Q: What is the target?

A: It is aminoglycoside 6'-N-acetyltransferase I from Alkalibacterium, possibly just one domain of it.

Q: The target sequence is: MKQIFVDVFSAEPWNDKWVDDAQVDSYLKDLTDYGNTLSFVLVDESDAVIGGALGYVTNWWEGREYYIKEFFVKESEQKQGLGSFFMKELSVHLKTLEIDYITLVTDYSVPAFSFYKKNGFKESTETAFMVRRIPD

The starting design, an 82-residue minibinder, is: MSEKNLYLFEFTFLPEGRGVINVYDLNDDDDDSSLSPKATIRWRKEDGEDVFELEDASSGETQLFSSLKEAFKAAREILKSQ

Where do they meet?

A: The binder's first strand pairs with a target strand through backbone hydrogen bonds to the target's Ser39, Val41 and Val43, with target helices alongside. Every structure here, and every gain, loss or neutral effect, is computed rather than measured.

Q: In the binder, is changing Leu6 to Gly, Tyr24 to Phe and Leu26 to Phe favourable or unfavourable for binding?

A: Unfavourable, by prediction. On the second strand, Phe26 gains contact with the target's Leu82, Phe85 and Phe86, and Phe24 stays against target His93. But Gly6 gives up leucine's packing on target Asp44 and Phe85, and glycine may also loosen the pairing strand.

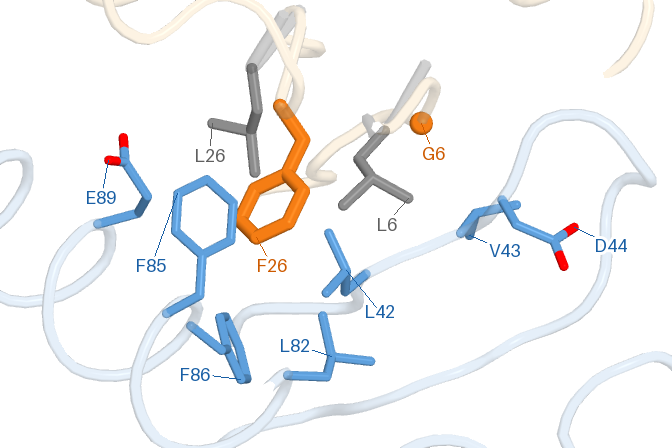
Leu26 to Phe and Leu6 to Gly near target Asp44 and Phe85, with old side chains gray, new ones orange and target residues blue. Here and below, any dashes link polar atoms that lie close in one sampled model; some don't hold up in repeat predictions, and the text doesn't count them.

Q: Do Tyr7 to Trp and Lys80 to Arg bring stronger binding?

A: No; predicted binding about matches the start. Trp7 spreads onto target Val43 and Glu45 with the same backbone bond, and Arg80, on the helix, preserves the salt bridge to target Asp47. Neither is kept.

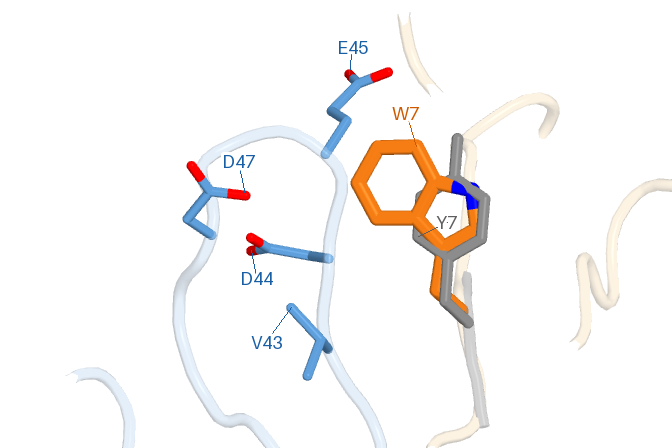
Tyr7 to Trp beside target Val43, Asp44 and Glu45.

Q: How would Lys4 to Ala and Leu8 to Phe change engagement with the target?

A: They weaken modelled engagement greatly. Loop residue Lys4 only grazes the target, whereas Leu8 rests on target Phe40 and Phe86. Phe8 trades Phe86 for target Leu42 and His93, suggesting that the ring fits this spot poorly.

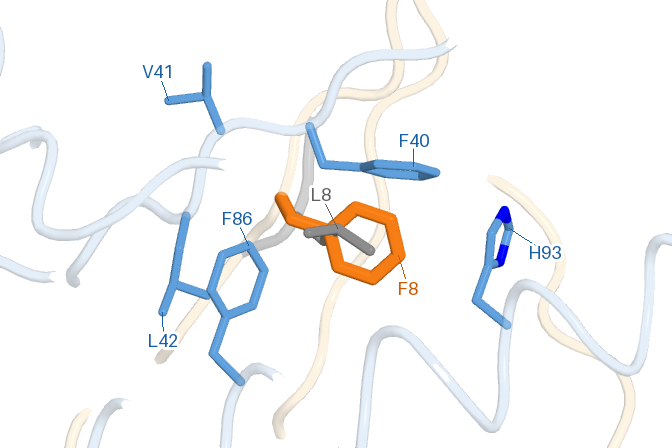
Leu8 to Phe among target Phe40, Leu42, Phe86 and His93.

Q: Do Lys4 to His, Leu8 to Asn and Ser34 to Thr leave affinity intact?

A: No, predicted affinity drops sharply, and no reliable bound arrangement emerges. A polar asparagine facing the target's Phe40 and Phe86 is a plausible cause, though the loop substitutions may contribute.

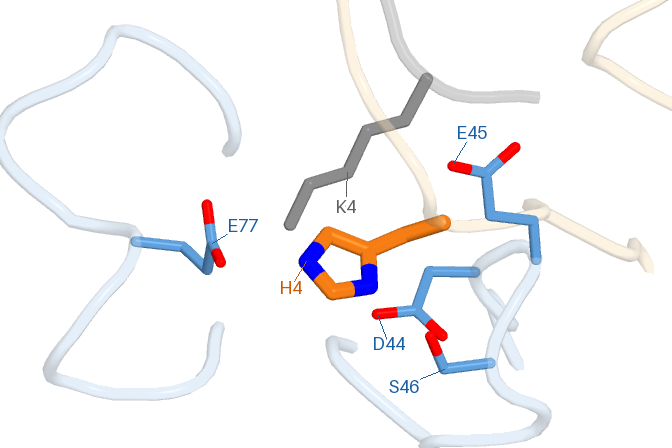
Lys4 to His, laid onto the earlier design's pose, near target Asp44, Glu45 and Glu77.

Q: Is Phe13 to Pro with Ser34 to Asp favourable or unfavourable?

A: Neither; it looks neutral in the model, so the start stands. Late in the first strand, Pro13 meets target Thr37 in place of Met1, Phe5 and Thr32. Binder position 34 makes no lasting contact either way.

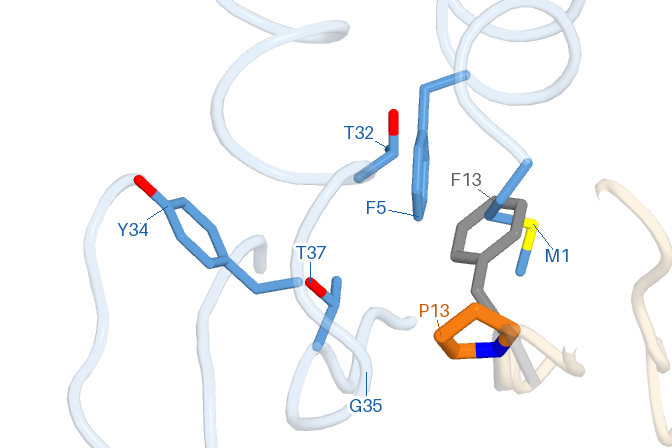
Phe13 to Pro near target Met1, Phe5 and Thr37.

Q: Do Leu6 to Val, Phe9 to Thr and Phe11 to Tyr strengthen binding?

A: No, predicted binding is far weaker, and the binder cannot be placed with confidence. Two side chains on the pairing strand shrink, while Tyr11 adds a hydroxyl where phenylalanine meets the target's nonpolar Phe5, Val8 and Val41. Any of these could be responsible.

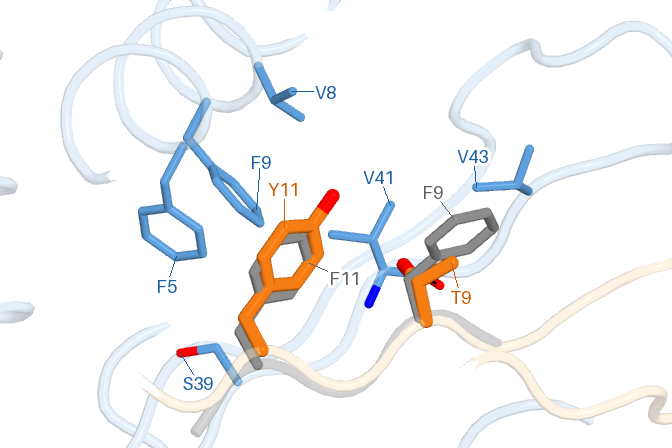
Phe11 to Tyr and Phe9 to Thr facing target Phe5, Val8, Val41 and Val43.

Q: How would Tyr7 to Ser, Glu10 to Gln and Tyr24 to Phe change engagement?

A: They strengthen computed engagement, making this the best design so far. Ser7 keeps the backbone bond to target Val43. Gln10 loses glutamate's hydrogen bond to target His93, while Phe24 stays against that histidine and the binder's Leu8 and Leu35 join it. Nonpolar neighbours may suit His93, but no single substitution can be credited.

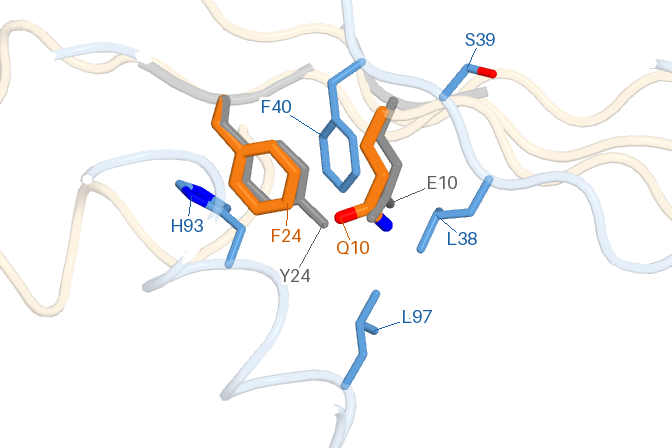
Glu10 to Gln and Tyr24 to Phe around target Leu38, Phe40 and His93.

Q: Do Met1 to Arg and Thr12 to Ser leave that design's affinity intact?

A: Yes, predicted affinity is intact. Binder position 1 has no stable contact before or after, and position 12 only brushes target Thr37 and Leu38. Neither substitution is retained.

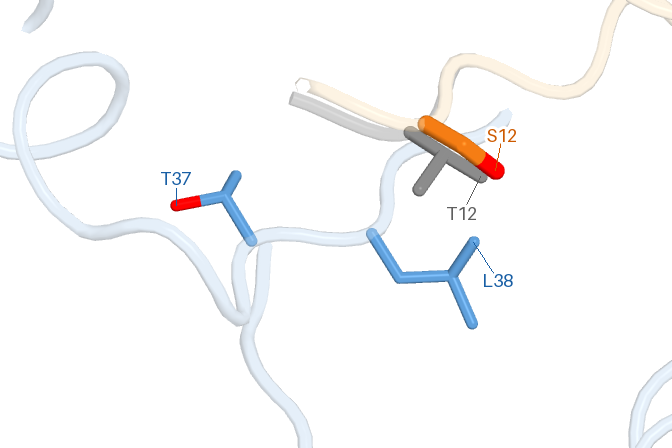
Thr12 to Ser beside target Thr37 and Leu38.

Q: Is Phe11 to Ile with Asp28 to Met favourable or unfavourable?

A: Favourable in the prediction, and both carry forward. Ile11 holds on to target Ser39 but leaves Val41. In a loop where aspartate had no settled partner, Met28 reaches target Leu82 and Phe85; covering that hydrophobic patch may explain the gain.

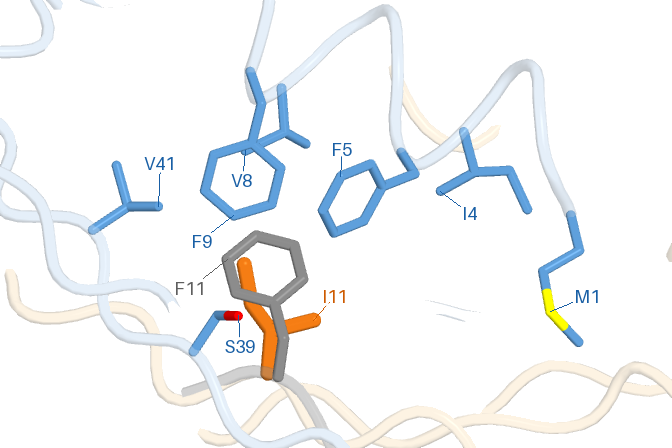
Phe11 to Ile near target Phe5, Ser39 and Val41.

Q: Do Glu3 to Ser and Phe13 to Pro give stronger binding than the best design so far?

A: Yes, stronger binding is predicted, and both are kept. Ser3, like glutamate, hardly reaches target Glu45. Pro13 retains target Met1 and Thr37 but loses Phe5. These contacts do not explain the gain, and the earlier variant with this proline looks neutral.

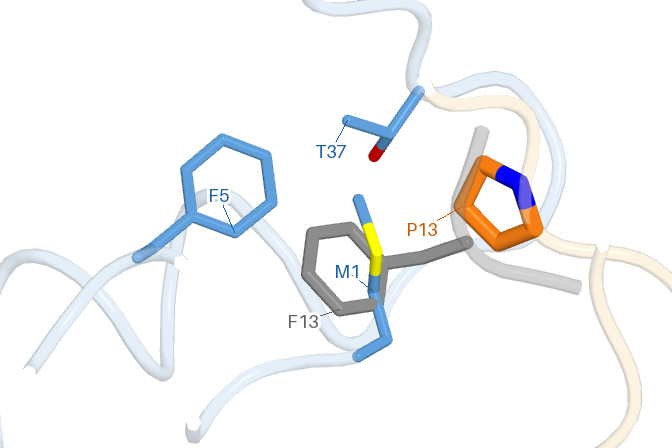
Phe13 to Pro beside target Met1, Phe5 and Thr37.

Q: How would Met1 to Gln and Leu6 to Phe change engagement?

A: Modelled engagement is about unchanged, and neither is adopted. Gln1 finds no steady partner. Phe6 adds target Val43 and Leu82 to leucine's contacts, but the binder's Met28 loses Leu82, so the effects may cancel.

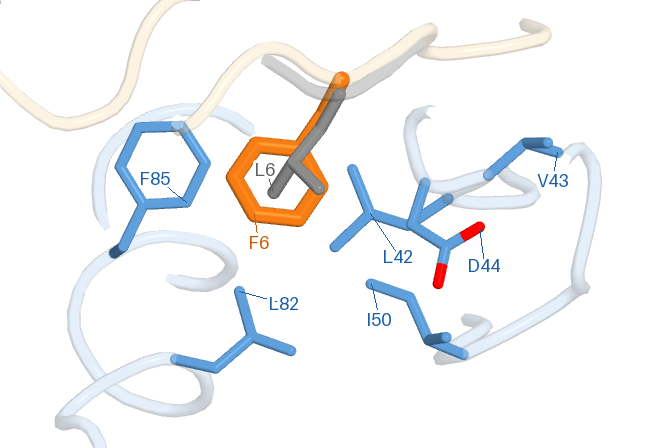
Leu6 to Phe among target Leu42, Ile50, Leu82 and Phe85.

Q: Do Phe9 to Tyr and Phe24 to Ser leave affinity intact?

A: No, expected affinity drops. Tyr9 keeps phenylalanine's contacts with target Val41 and Val43, but little Ser24 almost loses target His93, the likelier cost. Packing on target Met1 and Ile4 also slips elsewhere.

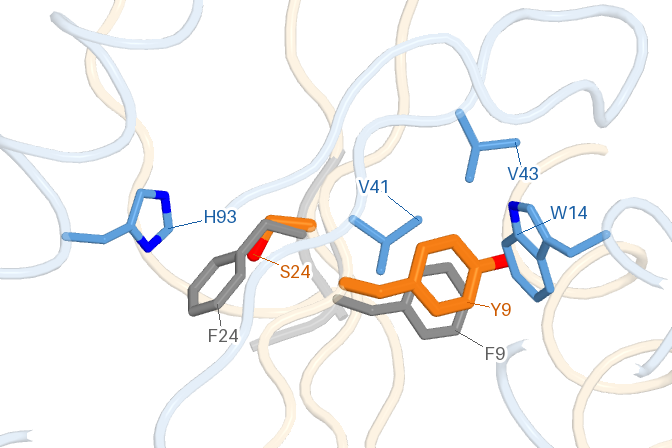
Phe9 to Tyr and Phe24 to Ser with target Val41, Val43 and His93.

Q: Is Ser7 to Lys with Met28 to Gln favourable or unfavourable?

A: Unfavourable, as computed. Lys7 maintains the backbone bond to target Val43, but Gln28 lets go of target Leu82 and Phe85. Glutamine is about as long as methionine, so its polarity may be the difficulty.

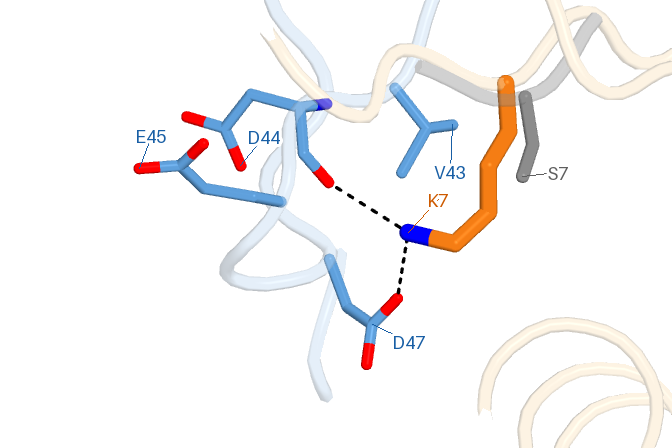
Ser7 to Lys near target Val43, Asp44 and Glu45.

Q: Do Ile11 to His and Pro13 to Ala bring stronger binding?

A: No, predicted binding weakens. His11 keeps the backbone bond to target Ser39 but stops packing against it. Ala13 gains a backbone bond to target Thr37 while leaving target Met1. The lost packing may outweigh the new bond.

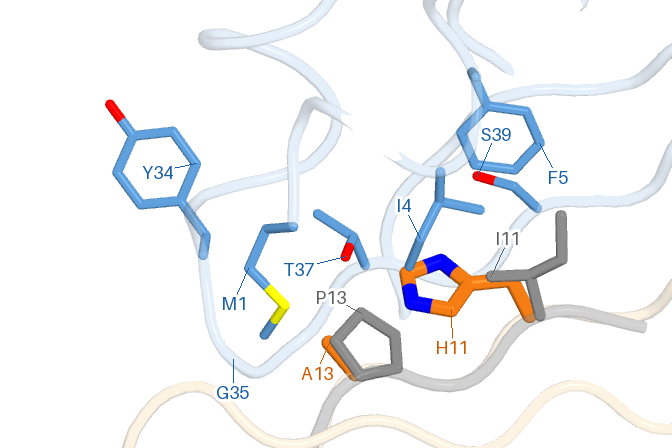
Ile11 to His and Pro13 to Ala near target Met1, Phe5, Thr37 and Ser39.

Q: How would Leu8 to Lys and Ile11 to Val change engagement?

A: They weaken predicted engagement severely, leaving no trustworthy pose. Lysine would put a charge against target Phe40 and Phe86, probably a greater cost than trimming the binder's Ile11.

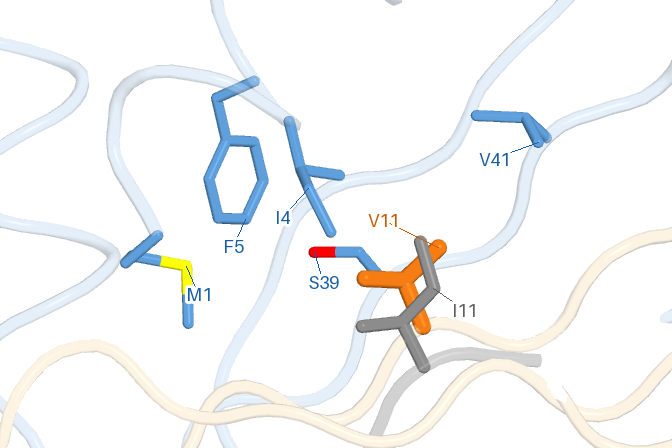
Ile11 to Val near target Phe5 and Ser39.

Q: Do Arg76 to Tyr and Lys80 to Thr leave affinity intact?

A: No, computed affinity drops. Both original helix residues form salt bridges with target Asp47. Tyr76 still lies against it and Thr80 loses touch, so the missing positive charges are the likely cause.

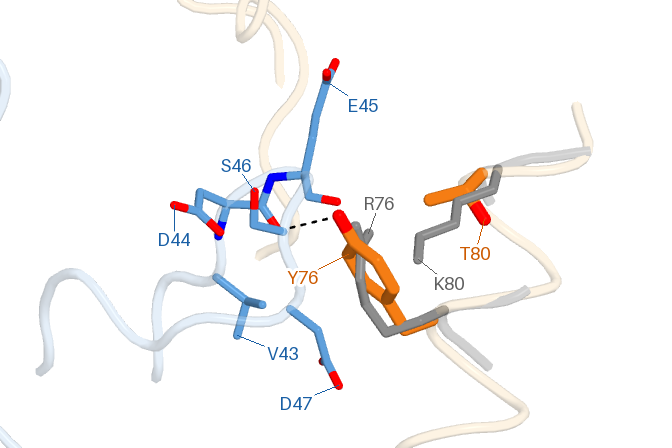
Arg76 to Tyr and Lys80 to Thr opposite target Glu45 and Asp47.

Q: Is Ile11 to Leu with Leu35 to Ser favourable or unfavourable?

A: The prediction is unfavourable. Leu11 keeps isoleucine's contacts and adds target Ile4. Ser35, however, abandons the loop's hold on target Val92, His93 and Thr96, which probably matters more.

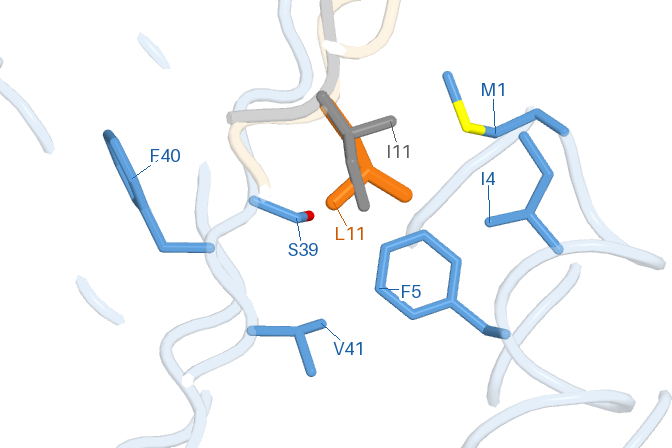
Ile11 to Leu near target Ile4, Phe5 and Ser39.

Q: Do Ser7 to Ile and Leu8 to Ile strengthen binding?

A: No, modelled binding weakens. Ile7 preserves the backbone bond, while Ile8 keeps target Phe40 and Phe86 but exchanges His93 for Leu42. Side-chain shape may count here as well as hydrophobicity.

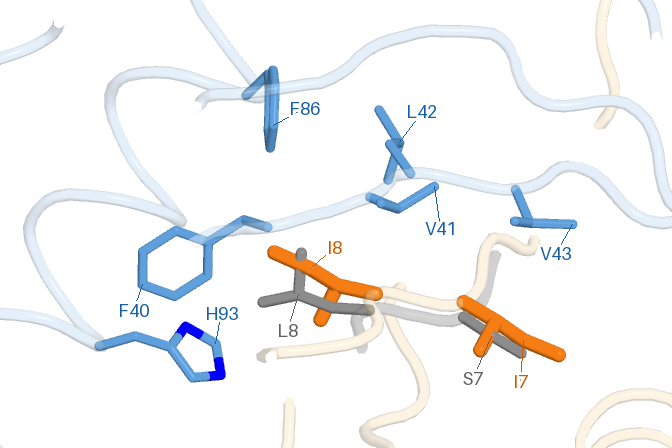
Leu8 to Ile and Ser7 to Ile with target Phe40, Val43, Phe86 and His93.

Q: How would Leu68 to Val and Arg76 to Tyr change engagement?

A: They weaken predicted engagement. On the helix, Val68 still meets target Ile4, and Tyr76 still bonds to the backbone of target Asp44 and Glu45. But target Asp47 loses its salt bridges to both Arg76 and the binder's unchanged Lys80, again pointing to charge.

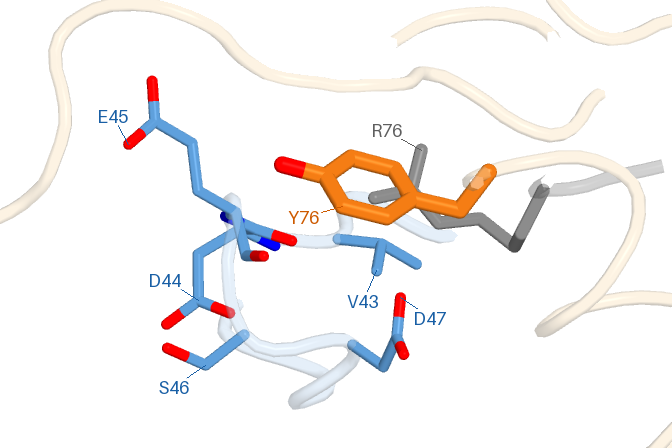
Arg76 to Tyr beside target Asp44, Glu45 and Asp47.

Q: Which design is best overall?

A: The one combining Tyr7 to Ser, Glu10 to Gln, Tyr24 to Phe, Phe11 to Ile, Asp28 to Met, Glu3 to Ser and Phe13 to Pro. It is predicted to bind far better than the start, with a confidently modelled interface.

Its sequence is: MSSKNLSLFQITPLPEGRGVINVFDLNMDDDDSSLSPKATIRWRKEDGEDVFELEDASSGETQLFSSLKEAFKAAREILKSQ

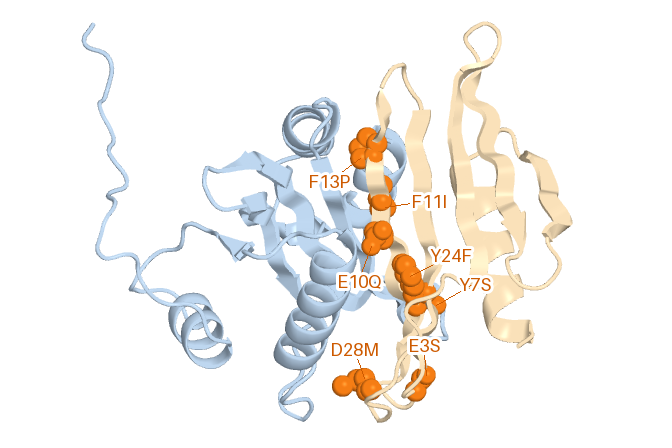
The whole final complex, with the target pale blue, the binder pale orange and side chains that differ from the start as orange spheres.

Q: What does this target want from a binder?

A: The predictions favour a strand whose positions 7, 9 and 11 pair with the backbone of target Val43, Val41 and Ser39. Serine suffices at 7, while the binder's nonpolar Leu6, Phe9, Ile11 and Pro13 supply packing. Leu8, against target Phe40, Phe86 and His93, looks especially hard to replace.

Around that strand, they favour hydrophobic cover from Met28 on target Leu82 and Phe85, and from Phe24 and Leu35 on target His93, plus positive charges at binder positions 76 and 80 facing target Asp47.

They argue against polar, aromatic or beta-branched residues at binder position 8, glycine at 6, serine at 24 or 35, a polar residue at 28, and losing the salt bridges. Because the substitutions come in groups, each of these preferences remains an inference.